Designing a minibinder against CheD

The target is CheD, a bacterial chemotaxis protein, here from Rhodobacterales; the sequence may cover just one domain. The binding site combines an N-terminal stretch of strand and loop, one face of a helix, and a segment near the C-terminus.

Target sequence: MSIKSVVQGEYSVSSLAEDQLTTVLGSCIAACIYDVKAEIGGMNHFLLPGGNGDSASNVKYGAFLMELLVNELLKAGASKKSMKARLYGGGKMNAALGDVGARNIAFAREYLGNESIPLEFEDVGGTLARRITMLPTIGKVDVRLIQSEAETVTEEITSHRKSPSEVMFF

Starting binder, 80 residues: DDDDDFDVDDLFKRAKKLYKKAKKFAKENPPGFSSEFQIEKIDLQMEFAKHYDQMTREERKKAYRLFRKIQEEFRKYQEQ

Backbone model:
Amino acid sequence: MSIKSVVQGEYSVSSLAEDQLTTVLGSCIAACIYDVKAEIGGMNHFLLPGGNGDSASNVKYGAFLMELLVNELLKAGASKKSMKARLYGGGKMNAALGDVGARNIAFAREYLGNESIPLEFEDVGGTLARRITMLPTIGKVDVRLIQSEAETVTEEITSHRKSPSEVMFF
Amino acid sequence: DDDDDFDVDDLFKRAKKLYKKAKKFAKENPPGFSSEFQIEKIDLQMEFAKHYDQMTREERKKAYRLFRKIQEEFRKYQEQ
């Protein structure tokens, strides 16, 4: 059995029934894309940069990260026609910074629509962080809402294998 | 070629350098996580994405393989 953490800017794909993919999401988004017929699935984790940054550049970055995941799924044997998706994250973690999560959600929905990948489910927005755990071969995703800022910090450290006193998660 | 602020060869050199840094770091250090490498990786991903439409199909395939290798080396470091 393997539990693989998917951090910002990463993706992971697996065809092994014993594998679990997990991450902690604040305002970041995770797309969980899977082909149940082929028993292959994957997860990414990203944030579109800058609330008032160049909208075109943000779309290009998001599209690039999505293409990394989709291409890896295809390489592993998934079929584009059988792929389905779930979206998670995009919370509004700090009201003063605007709704960065909403931009991530809107982008992901549009990408999946443009690529004709059905969005089967989403658990997005709100004000709480999420821990998600995916079983990639069956497309099952469990969600746990994180109820406090202290618990959120603990989950990020555990999920990303960081020490609060270390800056070298390198 | 008159795009002075875009050089696909330079982008690939930077990504290969990051790959080598990740590989060396994983061999020389105990398991952990590196915020510095994460930031470098994200910055490079953004630069590749910015110029992706200017890349050939072969360059796009090369980029996918290289970022997969970078990620694999980083995960070896995290998951040992």

The starting binder meets the target mainly through its second and third helices. Every mutation is made in the binder, and each mutant is built on the best design so far and compared with it. All structures and binding effects described here are computed, and none has been measured.

1. With phenylalanine in place of Tyr64 and arginine in place of Gln78, the mutant ranks far higher and becomes the best design so far. Both rings at binder position 64 pack against target Leu68 and Asn71. Gln78 only grazes the target, whereas the longer, positive arginine forms a salt bridge with target Glu10, hydrogen-bonds to the Ser5 backbone and lies against Val7. Arginine is the likelier source of the gain, though neither mutation is tested alone.

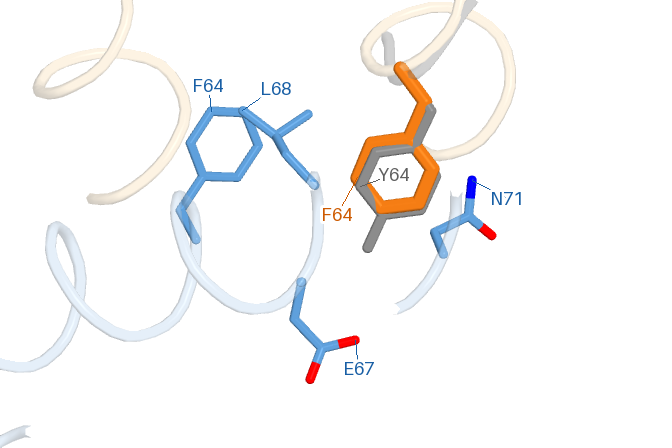
Phenylalanine in place of binder Tyr64, near target Phe64, Glu67, Leu68 and Asn71, with the old side chain gray, the new one orange and target residues blue. The close-ups each come from a single predicted structure, whose polar contacts are dashed; the text follows the consensus of the predictions, so the two can differ.

2. Lysine in place of Glu36, with aspartate in place of Ile42, is predicted to be neutral and is not kept. Binder position 36 has no stable contact either way. Aspartate gives up most of the isoleucine's packing on target Gln8, while binder Lys41 trades its salt bridge with target Glu10 for a hydrogen bond to the Gly9 backbone. Losses and gains may roughly cancel.

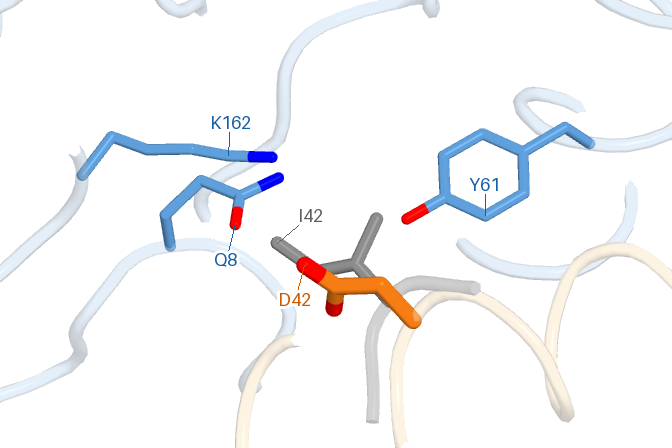
Aspartate in place of binder Ile42, with target Gln8, Tyr61 and Lys162.

3. A mutant with lysine in place of Ala49 and methionine in place of Gln71 ranks far lower and is dropped. It cannot be placed reliably on the target, so only the old contacts offer clues. Binder Ala49 sits against target Tyr61 and Phe64, where a long, charged side chain may not fit. Binder Gln71 hydrogen-bonds to the backbone of target Tyr11, which methionine's side chain is poorly suited to do. Either mutation could be responsible.

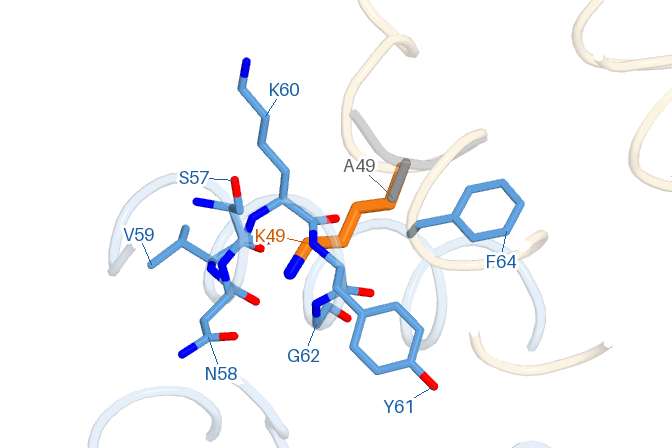
Lysine in place of binder Ala49, overlaid on the earlier design's pose, near target Lys60, Tyr61 and Phe64.

4. Asparagine in place of Gln71 is predicted to be deleterious and is set aside. The amide remains, but on a side chain one carbon shorter, and it loses the hydrogen bond and most of the packing with target Tyr11. In this pose it seems to fall short of the strand. New contacts from binder Phe64 to target Glu72 and Lys75 apparently do not compensate.

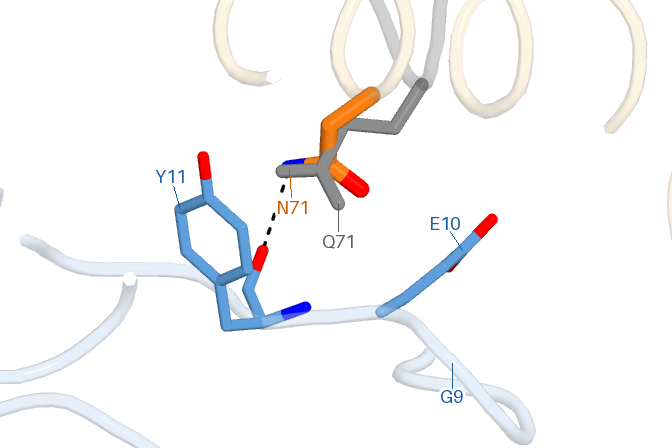
Asparagine in place of binder Gln71, with target Gly9, Glu10 and Tyr11.

5. Putting asparagine in place of Phe33 and valine in place of Ala49 gives a mutant that ranks far lower and is discarded. Binder position 33, in a loop, loses only a faint contact with target His160. Valine touches target Lys60 as well as Tyr61 and Phe64, but binder Phe48 and Phe67 both lose their packing on target Phe64. The branched side chain may wedge the helices apart, although the loop mutation could also contribute.

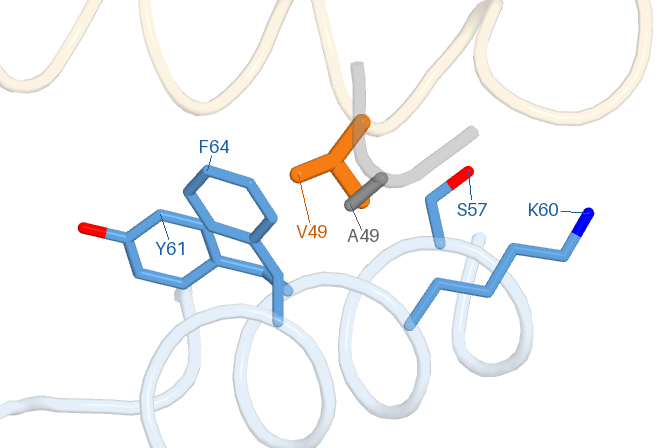
Valine in place of binder Ala49, with target Ser57, Lys60, Tyr61 and Phe64.

6. Glycine in place of Ala49 ranks higher, and this mutant is now the best design so far. Glycine hardly touches target Lys60, Tyr61 or Phe64, and binder Gln45 loses a hydrogen bond to target Tyr61, so added contacts do not explain the gain. Together with the lysine and valine mutants, it suggests a spot so tight that removing a methyl group outweighs glycine's usual cost to a helix.

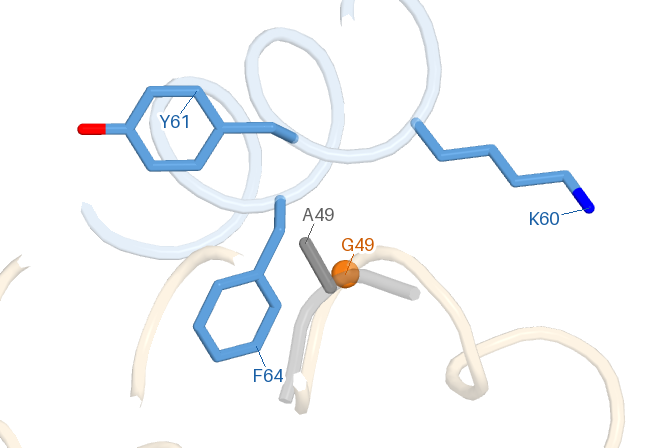
Glycine in place of binder Ala49, with target Lys60, Tyr61 and Phe64.

7. Methionine in place of Lys41, together with asparagine in place of Gln71, is predicted to be beneficial, and both are carried forward. Lys41 by now only brushes the target, while the nonpolar methionine packs on target Gly9, as binder Ile42 now does too. Binder Asp53 gains a salt bridge with target Lys60. Unlike in mutant 4, asparagine keeps the hydrogen bond and packing with target Tyr11. Perhaps Gly49 or Met41 lets the binder settle within its reach, so a side chain's value can depend on the rest of the design.

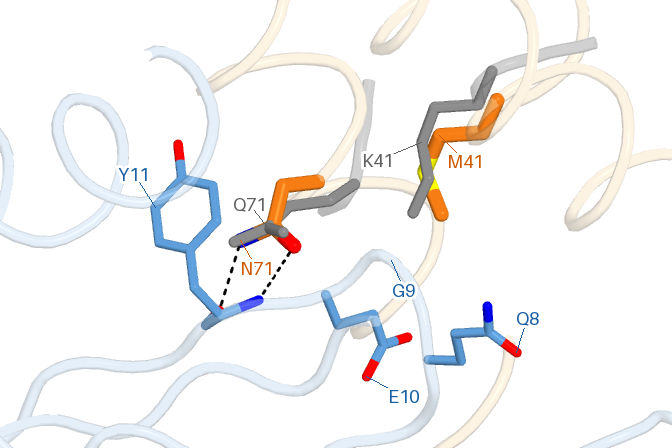
Asparagine in place of binder Gln71 and methionine in place of Lys41, with target Gln8, Gly9, Glu10 and Tyr11.

8. With alanine in place of Pro30 and serine in place of Arg78, the design ranks far lower and is not retained. No dependable pose emerges. Binder Pro30 only skims target Lys162, but Arg78 pairs with target Glu10 and hydrogen-bonds to Ser5, Ser159 and His160, linking both ends of the target chain. Small, neutral serine could not span these partners, making it the main suspect, though losing proline may also loosen the binder's loop.

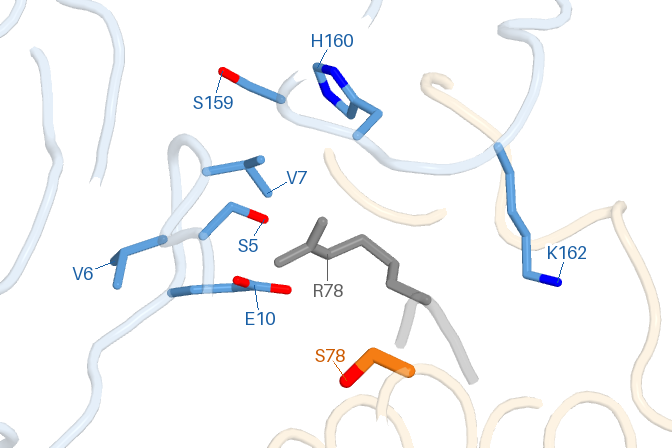
Serine in place of binder Arg78, overlaid on the earlier design's pose, near target Ser5, Val7, Glu10, Ser159 and His160.

9. The mutant carrying leucine in place of Ser35 and histidine in place of Phe74 ranks lower and is dropped. Leucine cannot reproduce the serine's hydrogen bond to target Glu166 and finds no lasting partner. Histidine gains a hydrogen bond to target Glu10, which phenylalanine scarcely touches. Meanwhile binder Asn29, Phe33 and Arg78 lose contacts with the target's C-terminal segment, which may outweigh that gain.

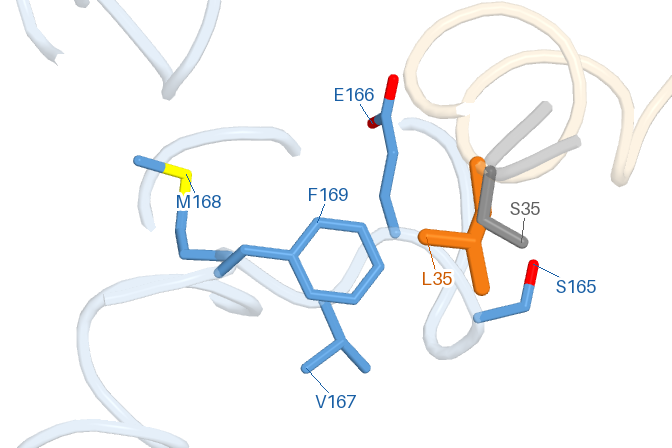
Leucine in place of binder Ser35, with target Ser165, Glu166, Met168 and Phe169.

10. Glycine in place of Pro31, paired with leucine in place of Ser35, is predicted to be deleterious, and neither is kept. Binder position 31 has no steady contact before or after, though glycine could make the loop more flexible. Leucine now packs on target Met168 and Phe169. These are suitable hydrophobic partners, but they may not repay the lost hydrogen bond to target Glu166.

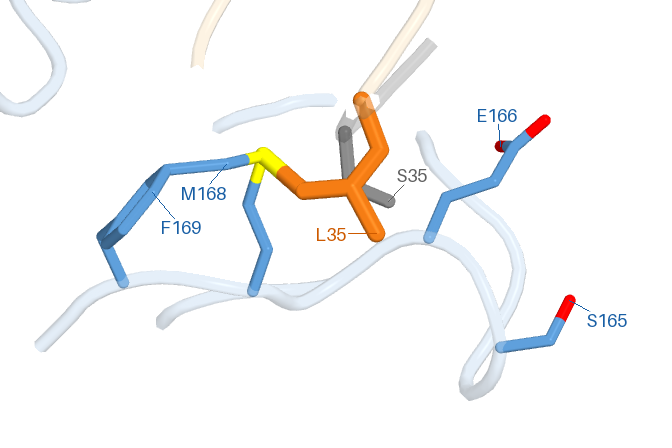
Leucine in place of binder Ser35, with target Ser165, Glu166, Met168 and Phe169.

11. Combining lysine in place of Pro30 with leucine in place of Ser35 ranks lower, leaving the best design so far unchanged. Lysine makes no stable contact, and leucine merely grazes target Ile157 instead of bonding to Glu166. Leucine's shifting surroundings across these mutants suggest that it has no defined pocket, although it is never tested alone.

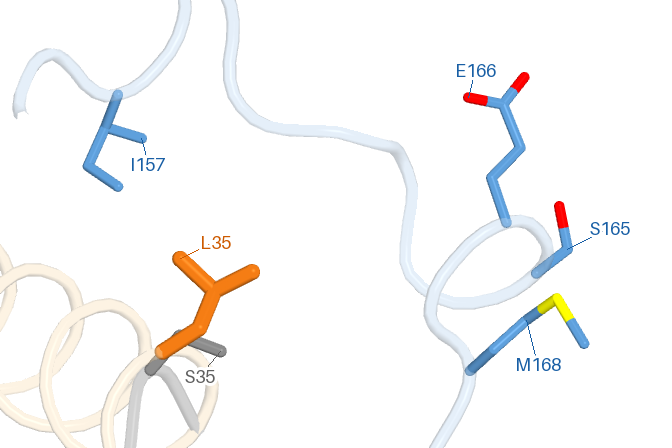
Leucine in place of binder Ser35, with target Ile157, Ser165, Glu166 and Met168.

12. On its own, histidine in place of Phe74 is predicted to be deleterious and is not adopted. It again hydrogen-bonds to target Glu10, while binder Asn29, Phe33 and Ser35 lose contacts with target Lys162, His160 and Glu166, respectively. Binder Arg75 and Arg78 already pair with that glutamate, so another polar partner may add little. This mutation could account for mutant 9 without any effect from leucine.

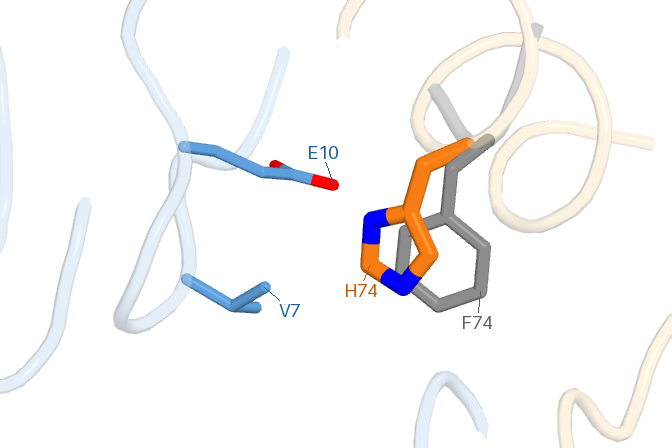
Histidine in place of binder Phe74, with target Val7 and Glu10.

13. With asparagine in place of Phe74 and lysine in place of Arg75, the mutant ranks lower and is set aside. Asparagine also hydrogen-bonds to target Glu10. Lysine keeps a hydrogen bond to target Ser12 and adds one to the Tyr11 backbone, but loses the Glu10 salt bridge and the bond to Ser5. Its single amino group probably cannot serve as many partners as arginine's broad guanidinium, though the two mutations' effects are not separated.

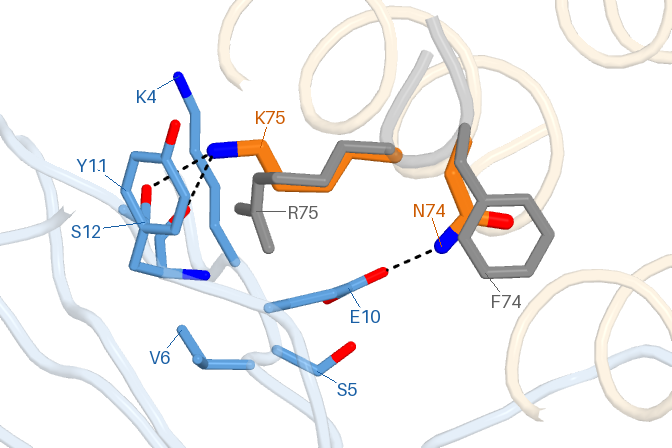
Lysine in place of binder Arg75 and asparagine in place of Phe74, near target Ser5, Glu10, Tyr11 and Ser12.

14. Lysine in place of Arg14 ranks lower and is dropped. This position in the binder's first helix has no steady target contact with either side chain, so local contacts offer no explanation. Binder Asn29, Ser35 and Ile42 still lose interactions, a hint that these are fragile and that their loss elsewhere should be interpreted cautiously.

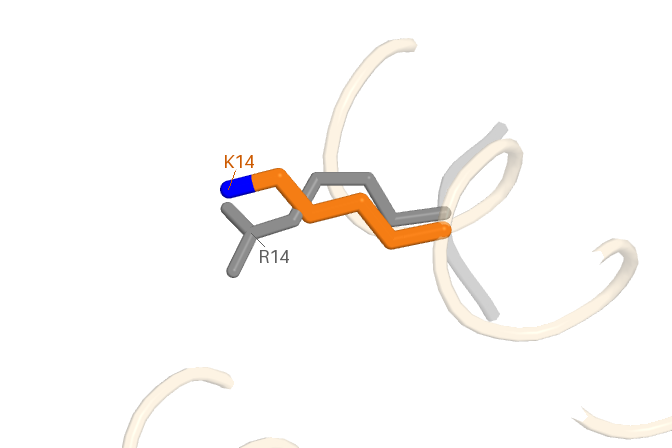
Lysine in place of binder Arg14, with no target residue close enough to show.

15. Lysine in place of Arg60, along with histidine in place of Phe74, is predicted to be deleterious, and neither is carried forward. Binder position 60 stays off the interface, and histidine once more bonds to target Glu10. The result resembles that of histidine alone. Phenylalanine may matter for supporting the binder's own shape, since it has so little direct contact.

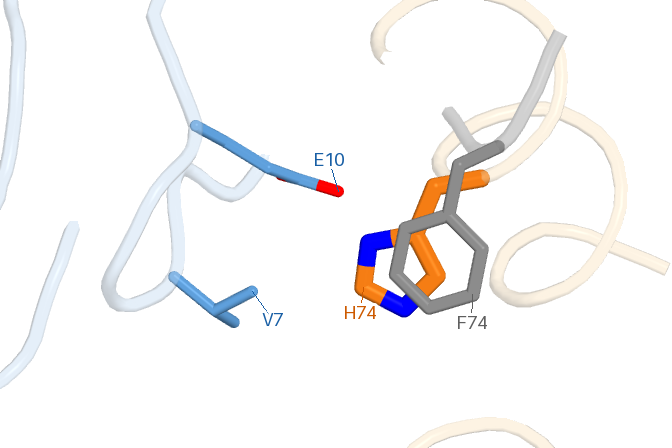
Histidine in place of binder Phe74, with target Val7 and Glu10.

16. A mutant with phenylalanine in place of Arg75 and leucine in place of Tyr77 ranks far lower and is discarded. The new ring packs broadly on the target's N-terminal stretch, but cannot supply arginine's salt bridge to Glu10 or its hydrogen bonds to Ser5 and Ser12. Leucine loses the tyrosine's packing on target Lys162. Either loss could be costly.

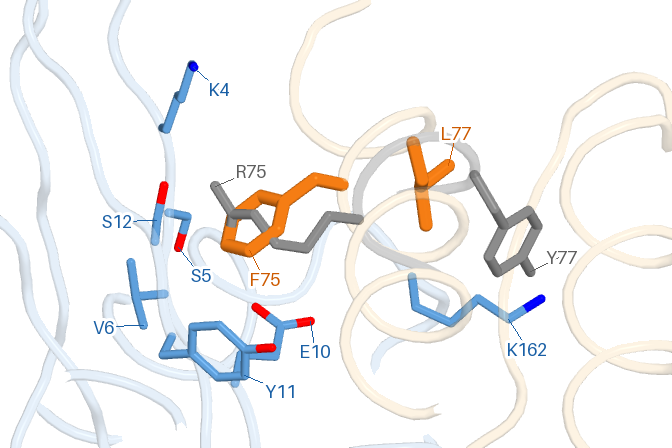
Phenylalanine in place of binder Arg75 and leucine in place of Tyr77, near target Ser5, Glu10, Ser12 and Lys162.

17. Leucine in place of Tyr77, alone, ranks far lower and is not kept. Contact with target Lys162 disappears, as does binder Asn29's hydrogen bond to that lysine. An aromatic face suits both the hydrocarbon stem and the charge of lysine, and may help hold the C-terminal segment in position. Because this mutation suffices for a large drop, mutant 16 says little about Arg75.

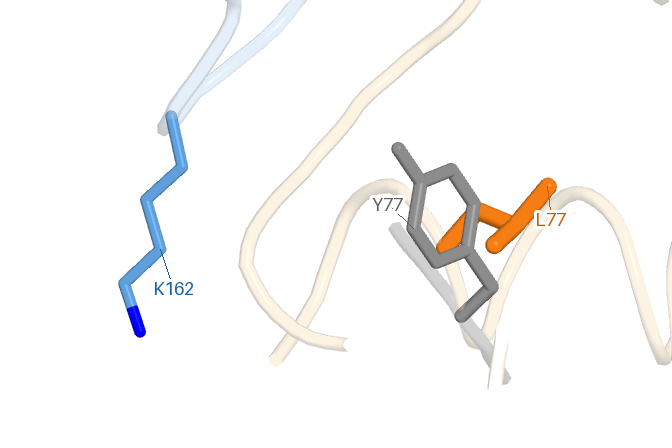
Leucine in place of binder Tyr77, with target Lys162.

18. Tryptophan in place of Phe64, with glutamine in place of Arg78, is predicted to be strongly deleterious and is dropped. The bulkier ring keeps target Leu68 and Asn71 but loses target Phe64 and Glu67. Glutamine retains only the packing on target Val7, giving up arginine's salt bridge and hydrogen bonds. This fits an important role for Arg78, although tryptophan may share the blame.

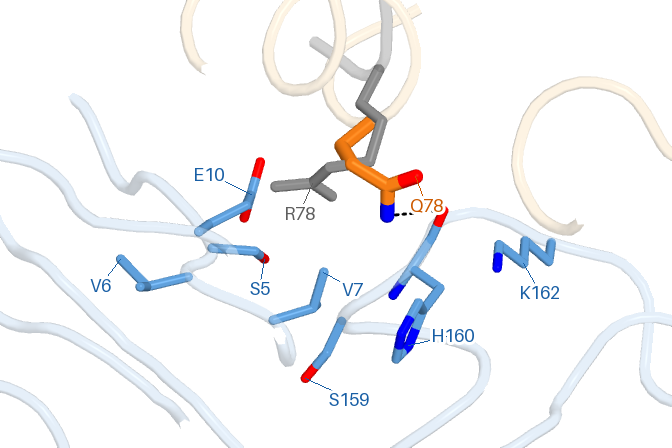
Glutamine in place of binder Arg78, near target Ser5, Val7, Glu10, Ser159 and His160.

The overall best design is mutant 7, which carries Met41, Gly49, Phe64, Asn71 and Arg78. It ranks far higher than the starting binder, and its interface is predicted with confidence.

Final binder: DDDDDFDVDDLFKRAKKLYKKAKKFAKENPPGFSSEFQIEMIDLQMEFGKHYDQMTREERKKAFRLFRKINEEFRKYREQ

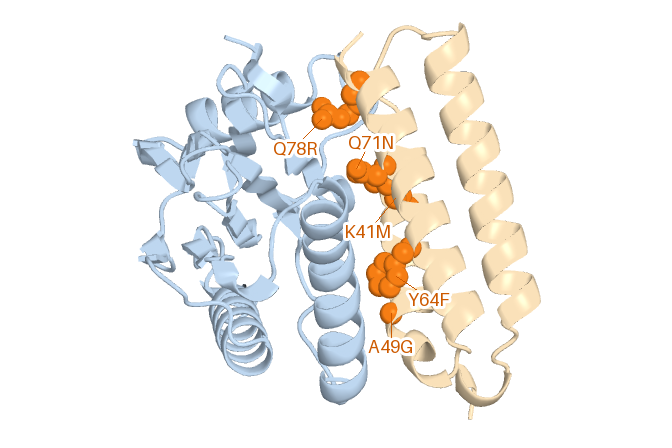
The final complex, with the target pale blue, the binder pale orange and side chains that differ from the start shown as orange spheres.

Against CheD, the predictions favor long, positive hydrogen-bond donors around target Glu10 and Ser5. Arginines at binder positions 75 and 78 fill this role, though each is only ever changed alongside another residue. Nearby, they favor an amide at binder position 71 that can reach the target's Tyr11 backbone, with asparagine succeeding in the design that also has Gly49 and places Met41 against target Gly9.

On the target's helix, the predictions favor close hydrophobic packing, with binder Phe48, Tyr52, Phe64 and Phe67 around target Phe64, and the smallest possible residue at binder position 49. At the C-terminal segment, they favor tyrosine at binder position 77 against target Lys162 and, less certainly, serine at position 35 beside target Glu166.

The predictions argue against bulk at binder position 49, polar replacements for Phe74, leucine at 77, and short, neutral side chains at 78. They also discourage judging a mutation by one new contact, since several mutants gain a hydrogen bond or extra packing and still rank lower.